Scientist: The target is the TF-B3 domain-containing protein from Morella rubra.

Target sequence: MAEAVNMNLAWGATEKVAGLADNRIYSLGLGHQCPRCLDTPNVKSGPEYLLLEKKLCDNDITESHGIYIRKEDEPKVPKANFPFFDESMQLKAMQFHRGDKYYLRGKGWKKFAREKMLDIGDTVKIFALRCQSCEEIRGCMIKAYKKVNALTFDVHG

Starting binder: QSITEDEAYTFLMKLQNAASDDPEARAALRWFHSRSKEQQLQILEIISGLKRKALSEAEESGDEEQIAAYRQALEQTAKNVRKVEAQ

This is the structural model for those sequences.
């Protein structure tokens, strides 16, 4: 038997560490187990789990408690609310809001943006965290992408 | 007397992506140069800490482009520290 590919499993053979360029398995903890599968609280994510991405505008940064979701991206927003996590799997106090206009908002957005030094023109991507067994969405992950060279400056001018 | 994290963050954000003739960036640099050498080093250490935290998170997620971006940003901060120390 190919134990290197054992699902549970041979992480070295088929699962690539990344969460960025490759698929990855995460644990959501006991309170987030999939109720339908009665599985462990393991979820998958990676580049193919991208729900949407947003290049940040001024309003997302300066006056907002959240990110405005463009009309073209509204169909990509999950219909139910799920917990949000950062790349380190820390829970973030933010959520999709679905009215006449859609937003991703919450107290955690400003904190996240500050931690990542986000500014106009940087990008955030939101990925689904899907149950390892049944592929149902169980959470969302937010990831920040700084523009290359954005944080370089010379104190002499 | 001590530089706060908010002051250092504000300085960083005013210089981030600034055009060469941006008056707000020029004012931020004037503010920086009117600080003592000790305060200038405090500002740069706080900025370095923010960049190191972001780099650590990028390394954990394996995002090579972001790793490169934050490493470059840290190298520039180290260069700035050496410039201040040489004054």
């Amino acid at each position: 038997m190919a134990e290197a590919v054992n699902m549970n499993l041979a992480w070295g053979a088929t699962e690539k560490v990344a969460g960025l360029a490759d698929n990855r398995i995460y644990s959501l903890g006991l309170g987030h187990q999939c109720p339908r599968c009665l599985d462990t609280p393991n979820v998958k994510s990676g580049p193919e789990y991208l729900l949407l991405e947003k290049k940040l505008c001024d309003n997302d940064i300066t006056e907002s408690h959240g990110i405005y979701i463009r009309k073209e991206d509204e169909p990509k927003v999950p219909k139910a609310n799920f917990p949000f996590f950062d790349e380190s799997m820390q829970l973030k106090a933010m959520q999709f809001h679905r009215g006449d206009k859609y937003y991703l908002r919450g107290k955690g957005w400003k904190k996240f943006a500050r931690e990542k030094m986000l500014d106009i023109g940087d990008t955030v991507k939101i990925f689904a965290l899907r149950c390892q067994s049944c592929e149902e969405i169980r959470g969302c992950m937010i990831k920040a992408y700084k523009k290359v060279n954005a944080l370089t400056f010379d104190v002499h001018g | 007397q001590s530089i706060t994290e908010d002051e250092a963050y504000t300085f960083l954000m005013k210089l981030q992506n600034a055009a060469s003739d941006d008056p707000e960036a020029r004012a931020a640099l004037r503010w920086f140069h009117s600080r003592s050498k000790e305060q200038q080093l405090q500002i740069l250490e706080i900025i370095s800490g923010l960049k190191r935290k972001a780099l650590s998170e990028a390394e954990e997620s394996g995002d090579e482009e972001q790793i490169a971006a934050y490493r470059q940003a840290l190298e520039q901060t180290a260069k700035n520290v050496r410039k201040v120390e040489a004054q």

Colleague: All structures and binding effects here are predictions, so experiments might show something different.

Scientist: Is the effect on affinity of mutating the binder's methionine 13 to asparagine and leucine 15 to tryptophan positive, negative, or null?

Colleague: Strongly negative, as predicted. In the starting binder's first helix, Met13 rests against target Asp119 and Leu15 against target Phe153. The variant has no reliable placement, so its contacts can't tell us which mutation matters.

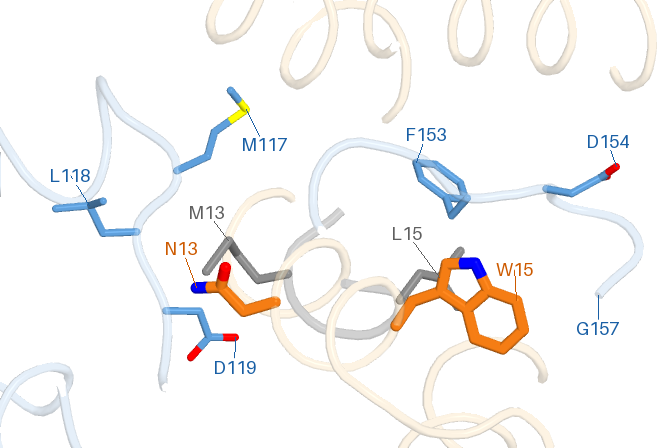
Methionine 13 to asparagine and leucine 15 to tryptophan, with old side chains gray, new ones orange, and target residues including Asp119 and Phe153 blue. In every panel, a dashed line is a polar contact in that particular model; a bond that most other predictions lack is treated as absent in the text.

Scientist: What would you expect from asparagine 80 to methionine?

Colleague: Expect much weaker binding. Asn80, in binder helix 4, hydrogen-bonds to the backbone of target Phe153 and Val155. Methionine touches target Asp154 and Val155 but cannot replace those bonds, which probably explains the loss.

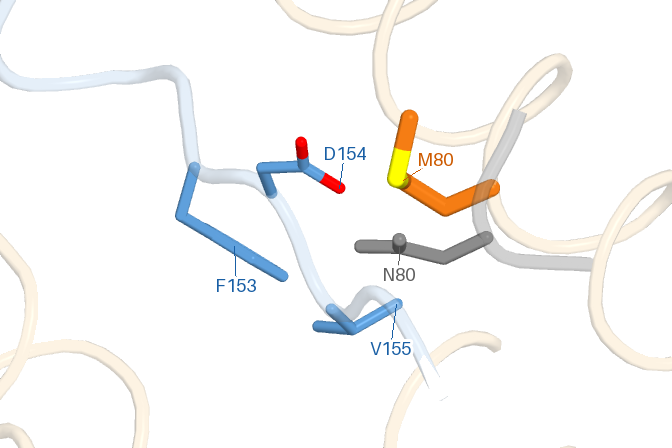
Asparagine 80 to methionine, beside target Phe153, Asp154 and Val155.

Scientist: Can the glutamate 64 to isoleucine variant out-bind the starting design?

Colleague: Yes, it is predicted to, and it becomes the baseline. Glu64 in binder helix 4 has no lasting target contact, whereas isoleucine reaches target Leu20, plausibly adding useful hydrophobic packing.

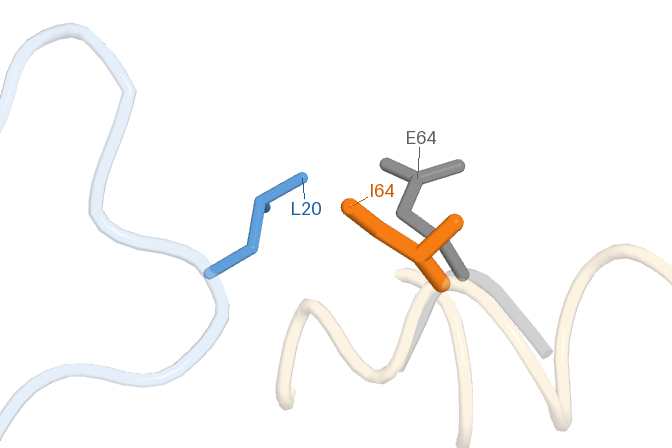
Glutamate 64 to isoleucine, with target Leu20.

Scientist: Does glutamine 72 to aspartate strengthen binding?

Colleague: No, predicted binding gets weaker. Gln72 in binder helix 4 hydrogen-bonds to target Asn149 and lies against Thr152. Aspartate holds neither contact, perhaps because it is too short.

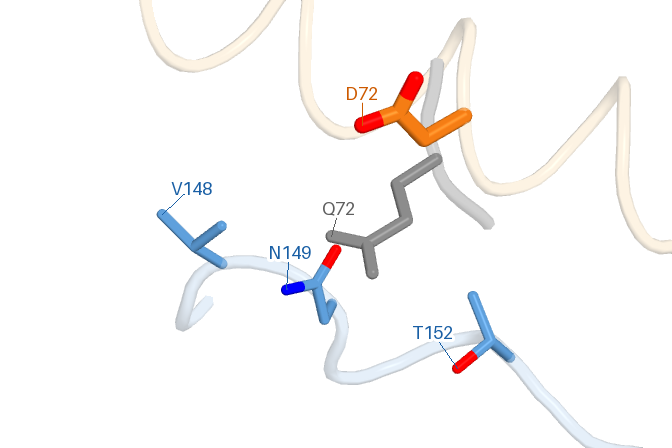
Glutamine 72 to aspartate, near target Val148, Asn149 and Thr152.

Scientist: Is glutamate 57 to proline likely to hurt the interaction?

Colleague: No, it is predicted to help, and it joins the baseline. Glu57 in binder helix 3 forms a salt bridge with target Lys116 but sits near the target's negatively charged Asp86. Proline instead nestles against target Glu87, while binder Asp63 gains a hydrogen bond to target Tyr145. Proline's packing and rigid backbone may outweigh the lost bridge.

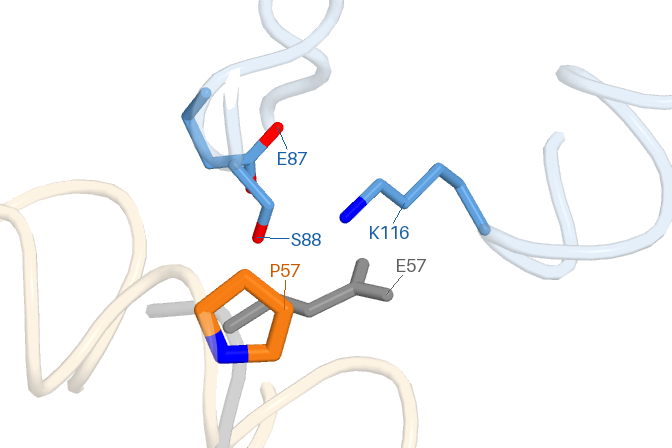
Glutamate 57 to proline, with target Glu87, Ser88 and Lys116.

Scientist: Is the effect of phenylalanine 32 to leucine together with lysine 51 to glutamate positive, negative, or null?

Colleague: Positive for predicted affinity, so both carry forward. In binder helix 2, Leu32 keeps the contact with target Val155. In helix 3, Glu51 still touches target Met117 but loses lysine's hydrogen bond to the backbone of target Leu151. Elsewhere, binder Glu5 gains a salt bridge to target Arg114, and binder Tyr9 and Leu44 reach target Met117 and Phe153, respectively. The helices may settle better, though this step cannot credit either mutation alone.

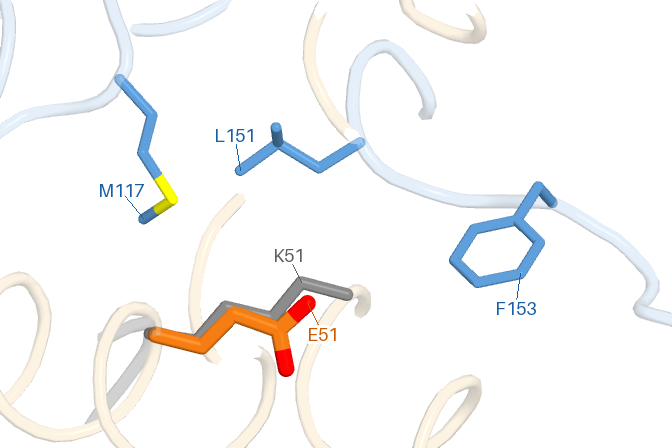
Lysine 51 to glutamate, near target Met117, Leu151 and Phe153.

Scientist: What would you expect from glutamine 16 to methionine plus lysine 83 to glutamate?

Colleague: Expect far weaker binding. In a binder loop, Met16 keeps glutamine's packing but loses its hydrogen bonds to target Lys146 and the Met117 backbone. In binder helix 4, Glu83 hydrogen-bonds to target His156 but turns a salt bridge with target Asp154 into a meeting of like charges. Either change could be costly.

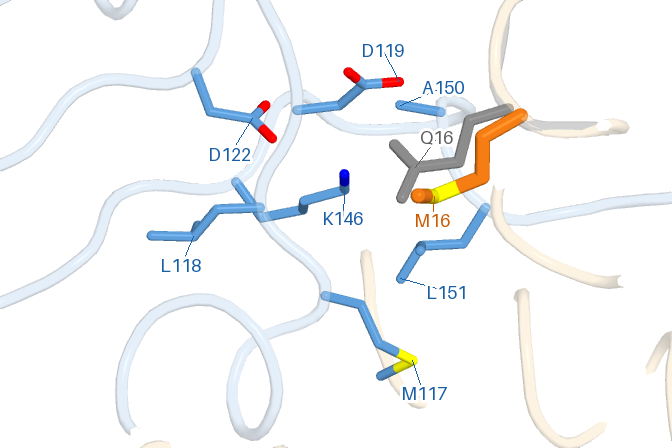
Glutamine 16 to methionine, with target residues including Met117, Asp119, Lys146 and Leu151.

Scientist: Can alanine 58 to tyrosine out-bind the baseline?

Colleague: No, it falls far short in the prediction. Ala58 in binder helix 3 only grazes target Glu87. Tyrosine finds no stable partner, and the binder shifts, losing its Glu5 bridge to target Arg114. The ring may be too bulky for the baseline arrangement.

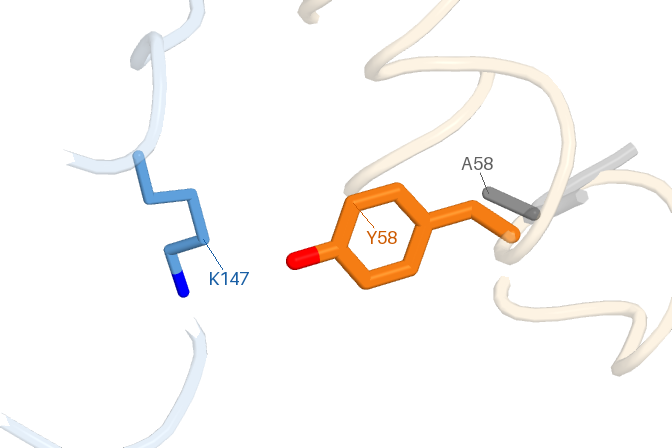
Alanine 58 to tyrosine, with target Lys147 and the old binder overlaid on the new pose.

Scientist: Do aspartate 6 to glutamate and isoleucine 47 to alanine together strengthen binding?

Colleague: No, modelled binding gets much weaker. The binder shifts, and position 6 in its first helix trades a salt bridge with target Arg114 for one with Lys143 and a hydrogen bond to Tyr145. In binder helix 3, alanine loses isoleucine's contact with target Phe153. Poorer packing around that ring may matter, but the mutations aren't separated here.

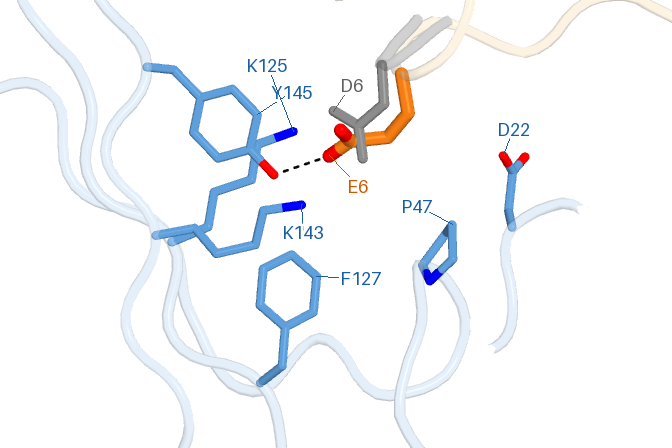
Aspartate 6 to glutamate, with target residues including Lys143 and Tyr145 and the old binder overlaid on the new pose.

Scientist: Is asparagine 80 to tryptophan likely to hurt?

Colleague: Yes, it is predicted to hurt badly. No dependable bound structure emerges. Presumably the large ring cannot reproduce asparagine's hydrogen bonds to the backbone of target Phe153 and Val155.

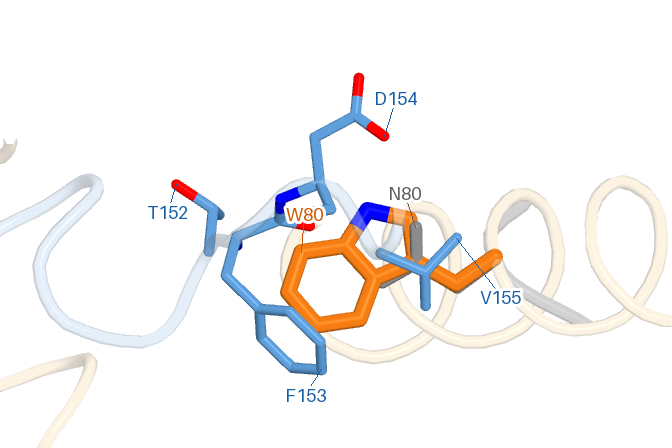
Asparagine 80 to tryptophan, overlaid on the earlier pose beside target Thr152 through Val155.

Scientist: Is the effect of aspartate 6 to glutamate with asparagine 80 to lysine positive, negative, or null?

Colleague: Strongly negative for computed affinity. Binder Glu6 keeps the bridge to target Arg114 this time. Binder Lys80 bonds to the target backbone at Leu151 instead of Phe153 and Val155. Earlier steps make position 80 the likelier cause, although this pair doesn't isolate it.

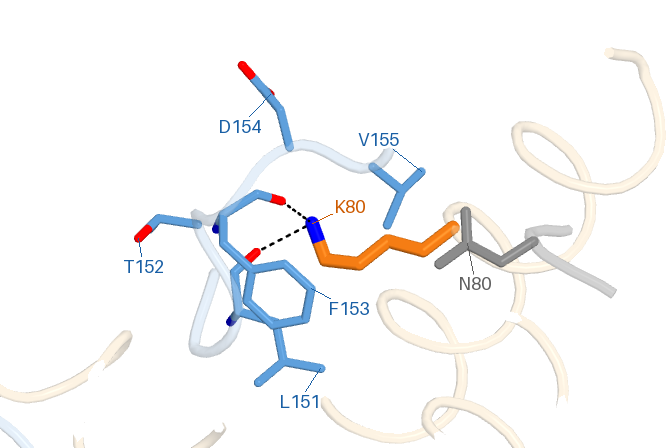
Asparagine 80 to lysine, beside target Leu151 through Val155.

Scientist: What would you expect from proline 57 to alanine?

Colleague: Expect much weaker binding. Proline's contact with target Glu87 disappears, alanine finds no steady replacement, and the binder docks differently. Since alanine is also uncharged, proline's shape probably contributes something beyond removing glutamate's charge.

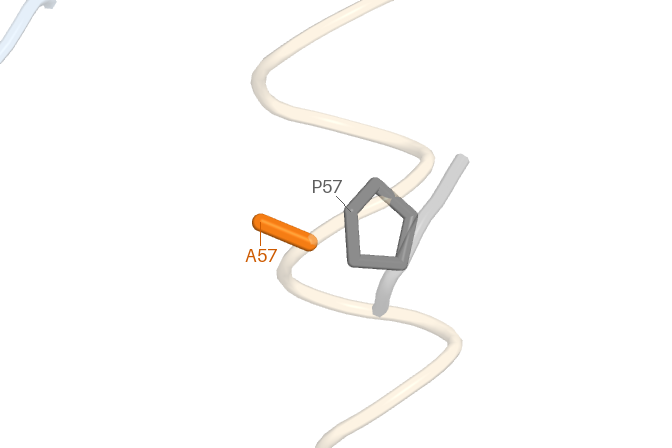
Proline 57 to alanine, with the old binder overlaid on the new pose and no target residue close enough to draw.

Scientist: Can tyrosine 9 to glutamate out-bind the baseline?

Colleague: No, its predicted binding falls far short. Tyr9 in binder helix 1 lies against target Arg114 and Met117. The variant cannot be placed with confidence, but the result suggests that a negative charge is no substitute for the ring's broad surface, even beside arginine.

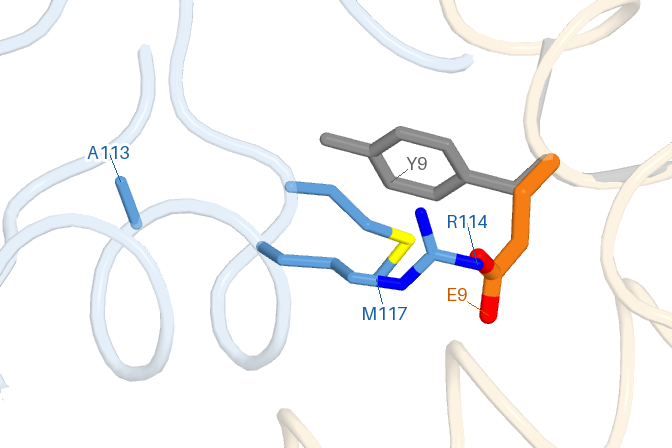
Tyrosine 9 to glutamate, overlaid on the earlier pose near target Ala113, Arg114 and Met117.

Scientist: Does leucine 32 to proline strengthen binding?

Colleague: No, computed binding gets far weaker. Leucine meets target Val155, whereas proline meets target Trp11 in a different docking arrangement. Proline lacks a backbone hydrogen-bond donor and may distort binder helix 2, which accommodates both leucine and phenylalanine.

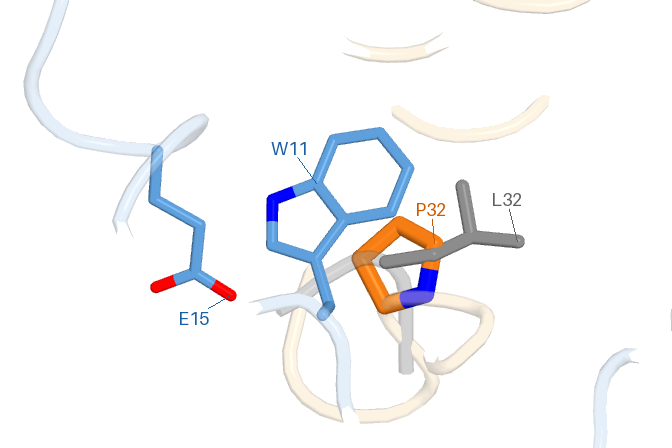
Leucine 32 to proline, with target Trp11 and Glu15 and the old binder overlaid on the new pose.

Scientist: Is alanine 69 to leucine likely to hurt the interaction?

Colleague: Yes, severely, according to the prediction. Ala69 in binder helix 4 touches target Lys146, and leucine adds target Val148 and Leu151. However, binder Glu5, Gln16 and Ala54 lose interactions with target Arg114, Leu151 and Lys116, respectively. The extra bulk may disturb the fit elsewhere.

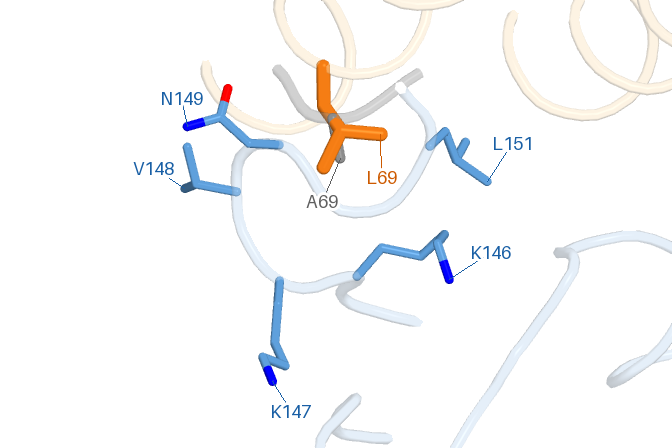
Alanine 69 to leucine, with target residues including Lys146, Val148 and Leu151.

Scientist: Which design comes out best overall?

Colleague: The one combining glutamate 64 to isoleucine, glutamate 57 to proline, phenylalanine 32 to leucine and lysine 51 to glutamate. It is predicted to bind far better than the start, with a confidently modelled interface.

Its sequence: QSITEDEAYTFLMKLQNAASDDPEARAALRWLHSRSKEQQLQILEIISGLERKALSPAEESGDIEQIAAYRQALEQTAKNVRKVEAQ

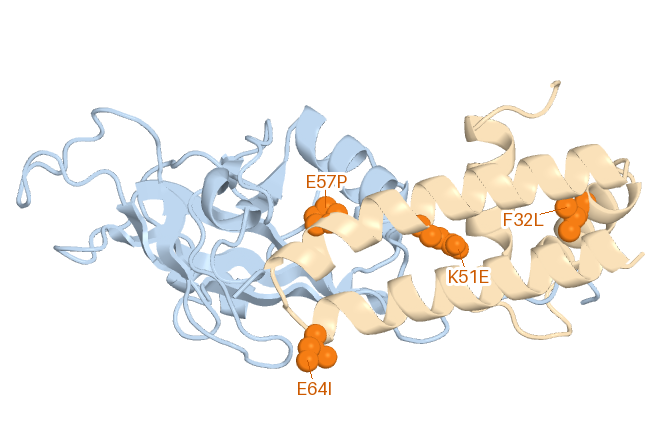
The final complex, with the target pale blue, the binder pale orange, and side chains that differ from the start as orange spheres.

Scientist: What does this target want from a binder?

Colleague: The predictions favor hydrophobic cover for the target's Leu151, Phe153 and Val155, supplied by binder Phe11, Leu12, Leu15, Leu32, Leu44 and Ile47. Along that same target loop, they favor hydrogen-bonding amides, especially binder Asn80 and Gln72, with Gln16 and Gln76 also making bonds.

Around target Arg114, the preferred design has aromatic Tyr9 and acidic Glu5 and Asp6, while its Lys83 pairs with target Asp154. The predictions also favor binder Pro57, Ile64, and Leu32 with Glu51 as a pair, although Ile64's contact with target Leu20 does not persist in the final model.

They disfavor extra bulk at binder positions 58 and 69, proline at 32, and trading away the backbone hydrogen bonds at 80. Added local contact appears to help only when the wider interface still fits.